# Editing a nanobody against an E. coli SIR2 family deacylase

## The starting design

The starting design was a 123-residue nanobody (VHH), set against a mostly helical patch of a SIR2 family NAD-dependent protein deacylase from Escherichia coli. All structures and binding outcomes here were computed, not measured.

Target sequence, possibly a single domain: MSEYVELAYAAATSRLCLFTGTGFSKAVSNGEAPTWKELLKKVCSKVHNAKQLEDTLFPDDKPPALSLEEAAQILSLKLNIEGKSIYDEIVDIISPIQLGEDISNIKDFFQKRTFRVITTNYDKLAEYLTGDEEVQSITPGLPIPKYPSKVKIYHVHGSIDSPQNMIVTSEDYFRFINSDTYFSRKLSTMLHENTVAILGYSLSDTNLKAIINDGDAANLLI

Starting nanobody: AVQLQASGGGFVQPGGSLRLSCAASGFPVIVFPMGWFRQAPGKEREFVSAIDAFDDKTYYADSVKGRFTISRDNSKNTVYLQMNSLRAEDTATYYCAASLRDSARSPSEVDYWGQGTQVTVSS

Co-folded model of the target and the binder:
Amino acid sequence: MSEYVELAYAAATSRLCLFTGTGFSKAVSNGEAPTWKELLKKVCSKVHNAKQLEDTLFPDDKPPALSLEEAAQILSLKLNIEGKSIYDEIVDIISPIQLGEDISNIKDFFQKRTFRVITTNYDKLAEYLTGDEEVQSITPGLPIPKYPSKVKIYHVHGSIDSPQNMIVTSEDYFRFINSDTYFSRKLSTMLHENTVAILGYSLSDTNLKAIINDGDAANLLI
Amino acid sequence: AVQLQASGGGFVQPGGSLRLSCAASGFPVIVFPMGWFRQAPGKEREFVSAIDAFDDKTYYADSVKGRFTISRDNSKNTVYLQMNSLRAEDTATYYCAASLRDSARSPSEVDYWGQGTQVTVSS
């Protein structure tokens, strides 16, 4: 039964892979990191008619008609009309977010163990937990470092280090799902070869389903 | 996916009225400029009317000004064209349009077209 024993064994054998979402970032940032919906609401404030757009895309009194990636697509188009980029606006919202104060246990884990992180988050909070000397941050469109490291963090939807490669809009997700890149193949290999623990996700999450469907879901720990 | 479904066309006598409807799916009709265009056989598709995103600012071709009214119902996600005092010259296939830009007042600005609905004005 002990998921902690399973995690400890996987870490000791260098077979642990953590899969993290916005819940992870929110937990380690004392609630400052936004959920996807909160992020998109913050982006609404960057366009004209911000309140009307927010109420249209994220209504309080009825279910939204659009998925979050579809809402992001509309936001991107509205921003483009004003000469702005949704990717740049997301970077501006996420870049100032820092680690919270009551994180010593998770920070100790990240600094003292060897494992991989697969994340859909754009922030670099997992890197901040680990520290510069023991981490590799791997983002699509940037060179893959060849130095050894205790922790490798794979930003499967891009990161603030490479805004043009972030997967945000419905068009971005469509291209991501149909892409057959080295990065996509590396992820499939990691899913097949490692014990995977999923942190801060829902199993109904469309992003998680797309990643799992590309490979077998063997050895998943939730 | 974005889809626009135009309806409400038909046969009408000169001086009569019709109301065209354009039901949209895939986006809320308030977030982008919407419009109506028409095309008679052997003619180029021409602008009829448009409504801006979010505000109620409306635009009309000179040939229809005062007779046609464009409006938007956000609860039904539908744009309407009320056509009054119809003339034989109004006979055409009418197309609903959506623009991903600042305006839906020329065919080159339109990104999504509905299937047309036929309006025939004849004695």

Numbering runs sequentially along each chain, without an antibody scheme. All three binding loops, the CDRs, reached the target. In CDR1, Pro28 rested on target Thr56 and Leu66, Val31 made a backbone hydrogen bond to target Lys78, and Phe32 lay against target Leu77 and Lys78. Phe54 in CDR2 covered target Asn49, Gln52 and Leu53, while Leu100 in CDR3 met target Leu77.

Each variant was built on, and compared with, the best design so far, called the reference.

## Leu100Ile + Ser106Asp

This variant was predicted to bind about as well as the starting design, which remained the reference. In CDR3, isoleucine only grazed target Leu77 and Ile81, where leucine had packed against Leu77. Position 106 made no lasting contact as either serine or aspartate.

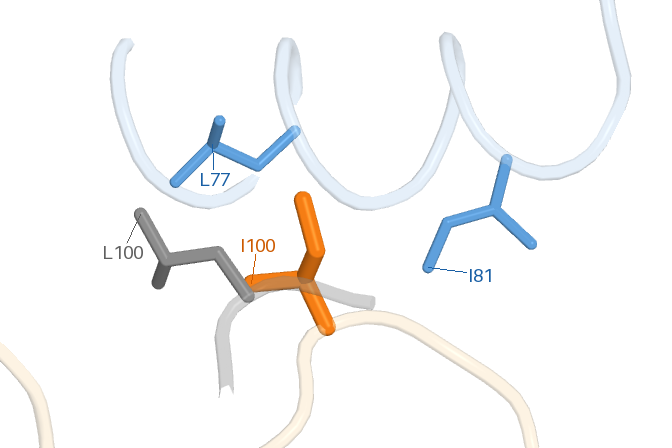
Leu100Ile beside target Leu77 and Ile81, with the old side chain gray, the new one orange and target residues blue. Each close-up shows one of several predicted models, with close polar atoms joined by dashes; only those that persist from model to model count as bonds in the text.

## Pro33Gly

The prediction for Pro33Gly came out far better, and it became the reference. Neither residue at this CDR1 position held a target contact, but the interface shifted around it. Binder Val31 gained packing on target Leu53 and Thr56, and binder Leu100 gained a backbone hydrogen bond to target Lys78, while binder Phe32 left target Leu77. Proline restricts the backbone and glycine frees it, so the edit probably let the loops settle more closely.

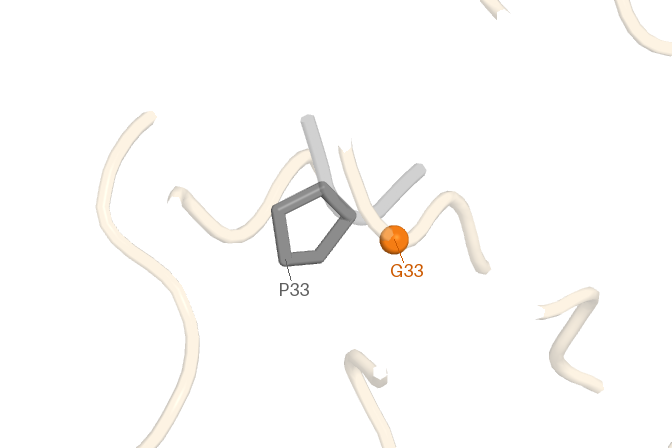
Pro33Gly, with no target residue near enough to draw.

## Phe32Tyr + Leu100Trp

Modelling placed this pair level with the reference, and it was not kept. Tryptophan in CDR3 spread over target Ile74, Leu77, Lys78 and Ile81, and binder Phe27 and Val31 found new partners. However, tyrosine in CDR1 lost the packing on target Lys78, binder Pro28 left target Thr56, and Val31 left target Leu53 and Thr56. Gains and losses may have cancelled.

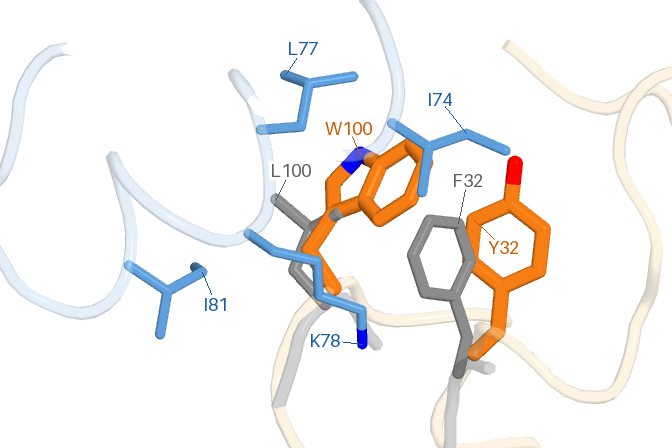
Phe32Tyr + Leu100Trp with target Ile74, Leu77, Lys78 and Ile81.

## Gly26Tyr + Pro28Trp

In short, the computed verdict was far worse. In the reference CDR1, Gly26 brushed target Ile74 and Pro28 sat on target Thr56 and Leu66. With two bulky aromatics there, the nanobody could not be placed reliably. Crowding or an altered loop shape was plausible, but neither edit could be blamed alone.

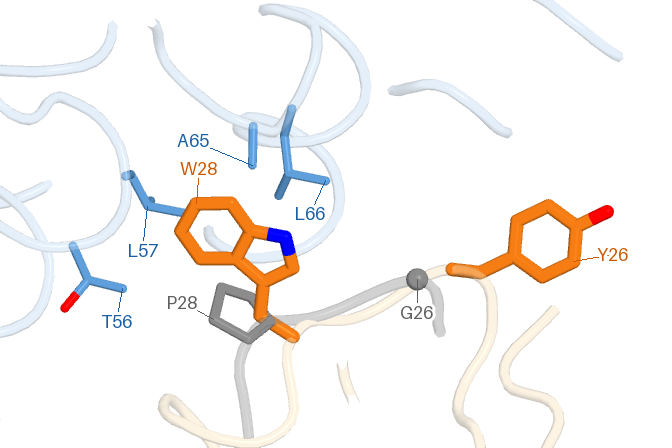
Gly26Tyr + Pro28Trp with target Thr56, Leu57, Ala65 and Leu66.

## Ser103Thr

The Ser103Thr variant was expected to bind much as the reference did, and it was set aside. Neither side chain at this CDR3 position engaged the target steadily, so the added methyl group apparently had little to act on.

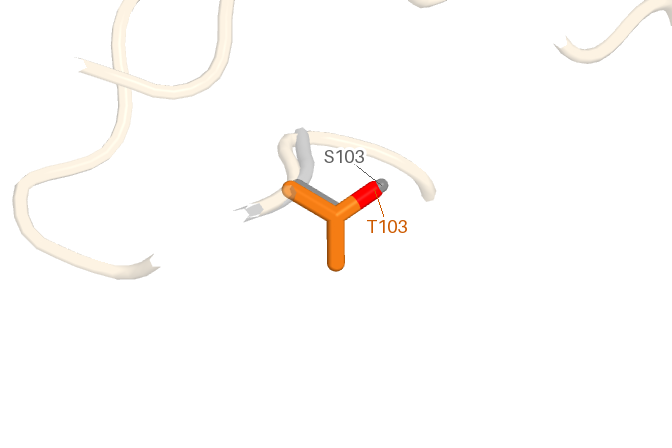
Ser103Thr, with no target residue within drawing distance.

## Phe54Thr

Against the reference, Phe54Thr gave a far worse prediction. The CDR2 ring had covered target Asn49, Gln52 and Leu53, and without it no dependable binding pose emerged. An aromatic face can lie against amide groups as well as hydrocarbon, and threonine was probably too small to span this surface.

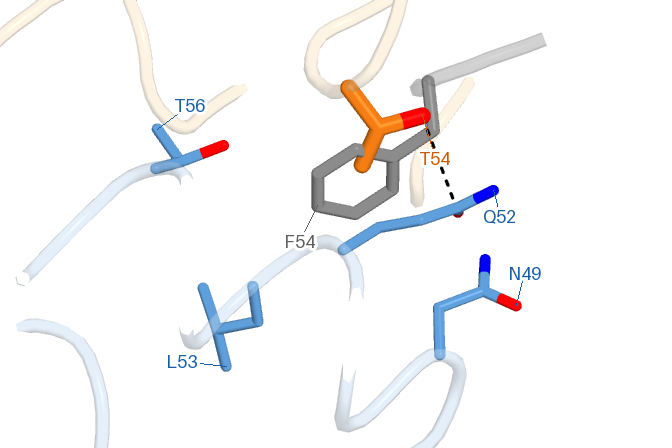
Phe54Thr with target Asn49, Gln52, Leu53 and Thr56.

## Val31Trp + Phe32Asp

The calculation put this CDR1 pair far below the reference. Val31 had fitted against target Leu53 and Thr56, and Phe32 against target Lys78, but the variant's placement was uncertain. Tryptophan may have overfilled the valine's space. Aspartate, though opposite in charge to lysine, may have been a poor substitute for a ring lying along it. The two effects were not separated.

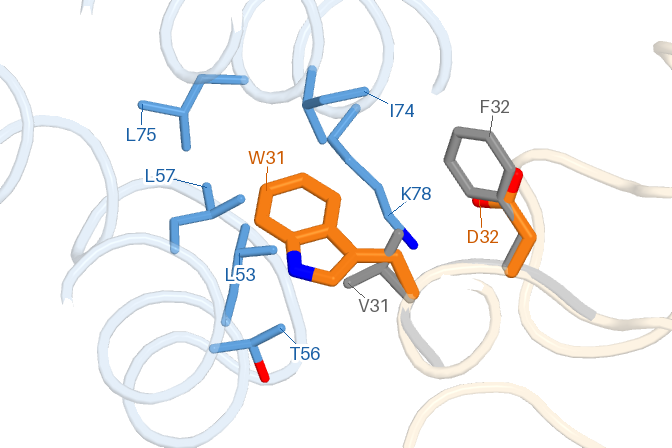
Val31Trp + Phe32Asp laid onto the earlier design's pose, with target Leu53, Thr56, Leu57, Ile74, Leu75 and Lys78.

## Pro28Thr + Ile30Leu

Put briefly, the predicted result was far worse. In CDR1, Leu30 packed on target Thr56, which isoleucine had only skimmed, but Thr28 made just glancing contact with target Thr56, Ala65 and Leu66. The closer fit at position 30 apparently could not offset the loss of proline's packing.

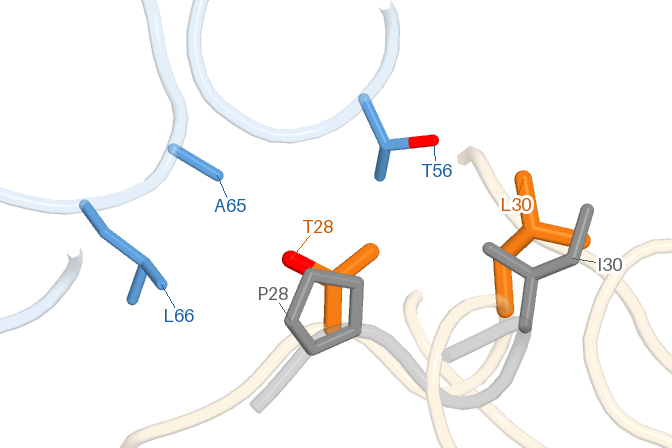
Pro28Thr + Ile30Leu with target Thr56, Ala65 and Leu66.

## Pro28Thr

On its own, Pro28Thr was predicted to bind far less tightly than the reference, so this edit sufficed for a large loss. Threonine kept target Leu66 but lost Thr56, although binder Val31 gained target Ile74. Proline's compact ring probably supplied both a nonpolar surface and a useful backbone constraint.

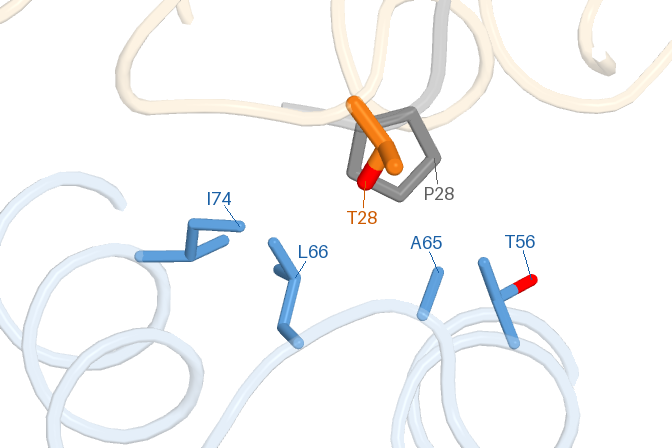
Pro28Thr with target Thr56, Ala65, Leu66 and Ile74.

## Arg101Ser

The computed comparison for Arg101Ser came out worse. Arginine in CDR3 had only brushed target Ile81, and serine lightly touched target Lys78 and Ile81. These faint contacts did not explain the decline.

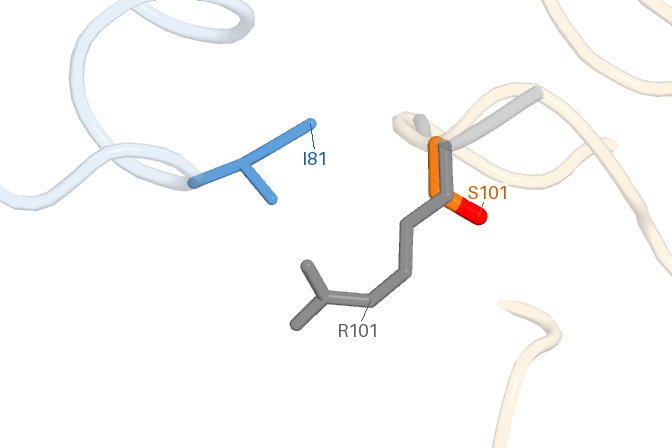
Arg101Ser beside target Ile81.

## Leu100Ile + Ser103Thr

Modelling placed this CDR3 pair above the reference, and both edits were carried forward alongside Pro33Gly. Ile100 retained leucine's packing on target Leu77 and Ile81 and its backbone hydrogen bond to Lys78, while adding packing on that lysine. Position 103 still had no steady contact.

Isoleucine branches nearer the backbone, which may have suited this helix face once Gly33 was present. Yet Leu100Ile was never tried alone, and each edit had appeared in a neutral variant, so the credit belonged to the pair.

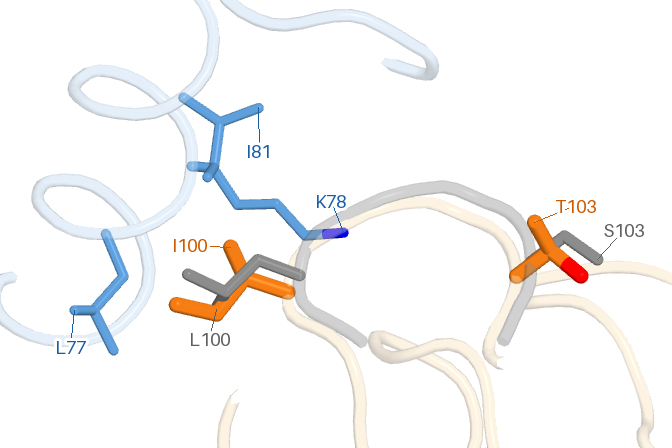
Leu100Ile + Ser103Thr with target Leu77, Lys78 and Ile81.

## Phe54Thr revisited

On the new reference, the predicted verdict was again far worse. This time a pose emerged: threonine kept the packing and backbone hydrogen bond with target Gln52, but lost Asn49 and Leu53. That supported the inference that CDR2 needed the breadth of the ring.

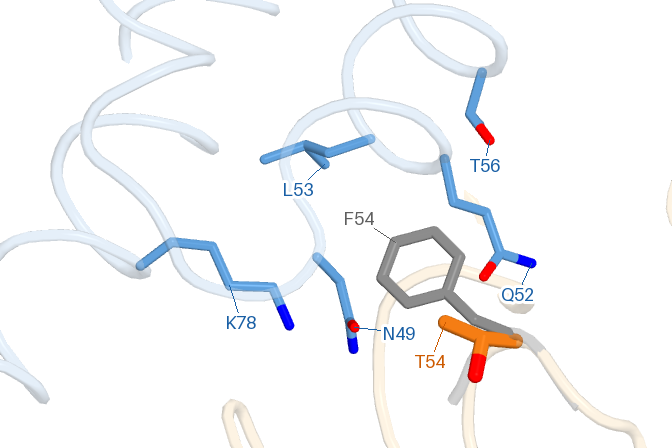
Phe54Thr with target Asn49, Gln52, Leu53, Thr56 and Lys78.

## Phe32Asn

The Phe32Asn variant was expected to bind less tightly than the reference. This CDR1 position traded packing on target Lys78 for a hydrogen bond to it, while binder Ile30 gained target Thr56 and binder Ile100 gained target Ile74. A surface hydrogen bond competes with water, so it may have been worth less than the ring's contact.

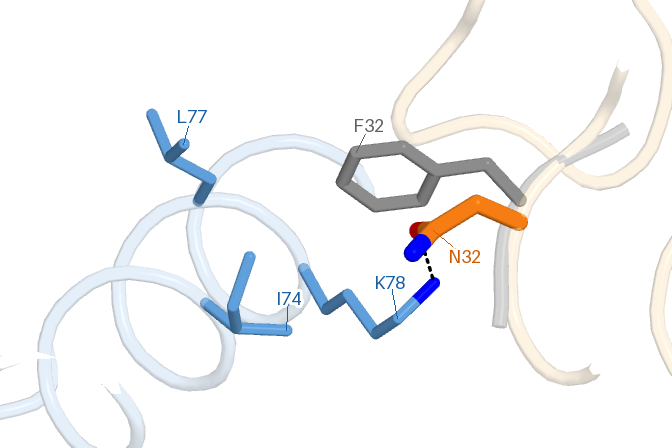
Phe32Asn with target Ile74, Leu77 and Lys78.

## Pro28Glu

Compared with the reference, Pro28Glu returned a worse prediction. Glutamate lay against target Thr56 and Ala65 but gave up Leu66, while binder Phe27 picked up target Ile74. Like threonine, it failed to pack on both of proline's partners, and its charge probably suited this uncharged patch poorly.

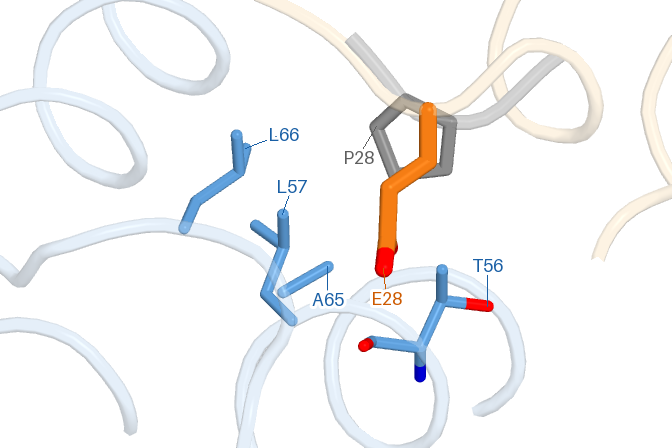
Pro28Glu with target Thr56, Leu57, Ala65 and Leu66.

## Pro28Thr + Thr103Ser

The calculation ranked this pair below the reference. Thr28 again held target Leu66 without Thr56, and the restored serine in CDR3 made no steady contact. The earlier single edits pointed to Pro28Thr as the likelier cause, though the contacts did not explain why the loss was smaller here.

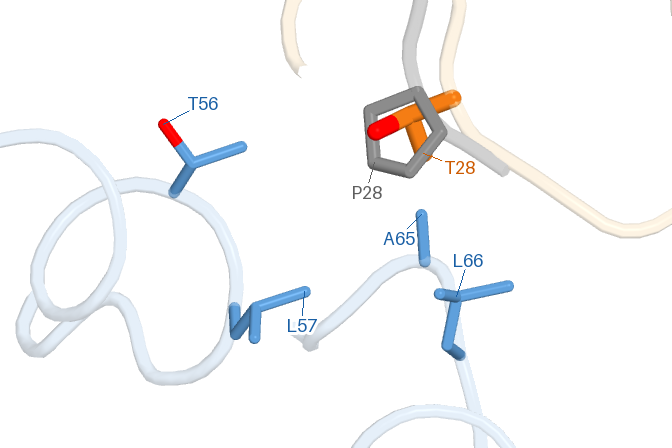
Pro28Thr with target Thr56, Leu57, Ala65 and Leu66.

## Val31Glu

In sum, Val31Glu was predicted to be far worse. Valine in CDR1 had packed on target Leu53 and Thr56, with a backbone hydrogen bond to Lys78. The variant took a different pose, where glutamate formed a salt bridge with target Lys152, hydrogen-bonded to Tyr154, packed on Ile138 and Tyr154, and made a backbone hydrogen bond to Lys186. The original site probably could not accommodate a charge in valine's place.

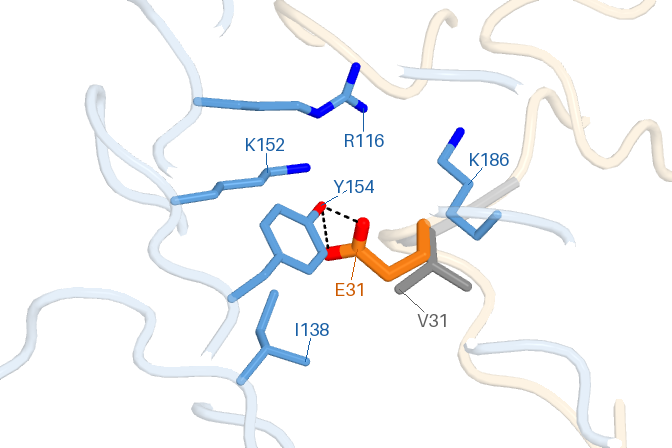
Val31Glu with the old binder laid onto the new pose, beside target Arg116, Ile138, Lys152, Tyr154 and Lys186.

## The final design

The best design carried Pro33Gly + Leu100Ile + Ser103Thr. It was predicted to bind far better than the start, with moderate confidence in its modelled interface.

Final nanobody: AVQLQASGGGFVQPGGSLRLSCAASGFPVIVFGMGWFRQAPGKEREFVSAIDAFDDKTYYADSVKGRFTISRDNSKNTVYLQMNSLRAEDTATYYCAASIRDTARSPSEVDYWGQGTQVTVSS

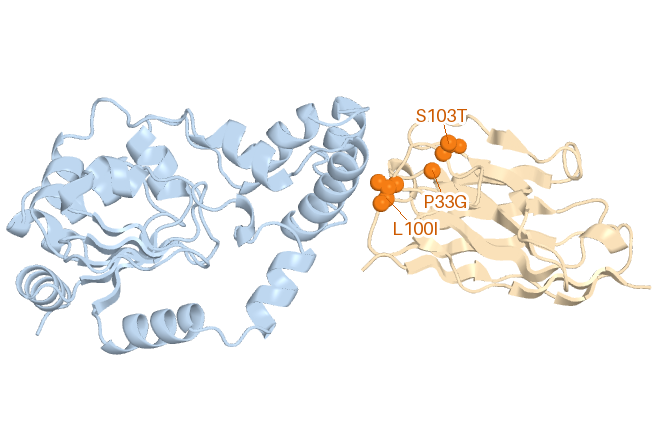
The whole final complex, with the target pale blue, the binder pale orange and side chains that differ from the start as orange spheres.

## What this target wants from a binder

The predictions favored nonpolar packing across the target's helices. In CDR1, that meant proline at 28 against target Thr56 and Leu66, a compact valine at 31 against target Leu53 and Thr56, and phenylalanine at 32 along target Lys78. In CDR2, they favored a broad aromatic at 54 over target Asn49, Gln52 and Leu53.

In CDR3, hydrophobic side chains at 100 suited target Leu77, Lys78 and Ile81, with isoleucine in the best design. Binder Arg101, which finally rested on target Ile81, was worth keeping, and binder Asp102 made an untested hydrogen bond to target His48. Backbone features also appeared to matter: binder positions 31 and 100 both made backbone hydrogen bonds to target Lys78, and glycine at 33 gave the largest predicted gain without a contact of its own.

The predictions argued against polar or charged replacements at 28, 31 and 32, against shrinking 54 or 101, and against bulky aromatics at 26 and 28 together. New hydrogen bonds and salt bridges did not make up for the packing they replaced.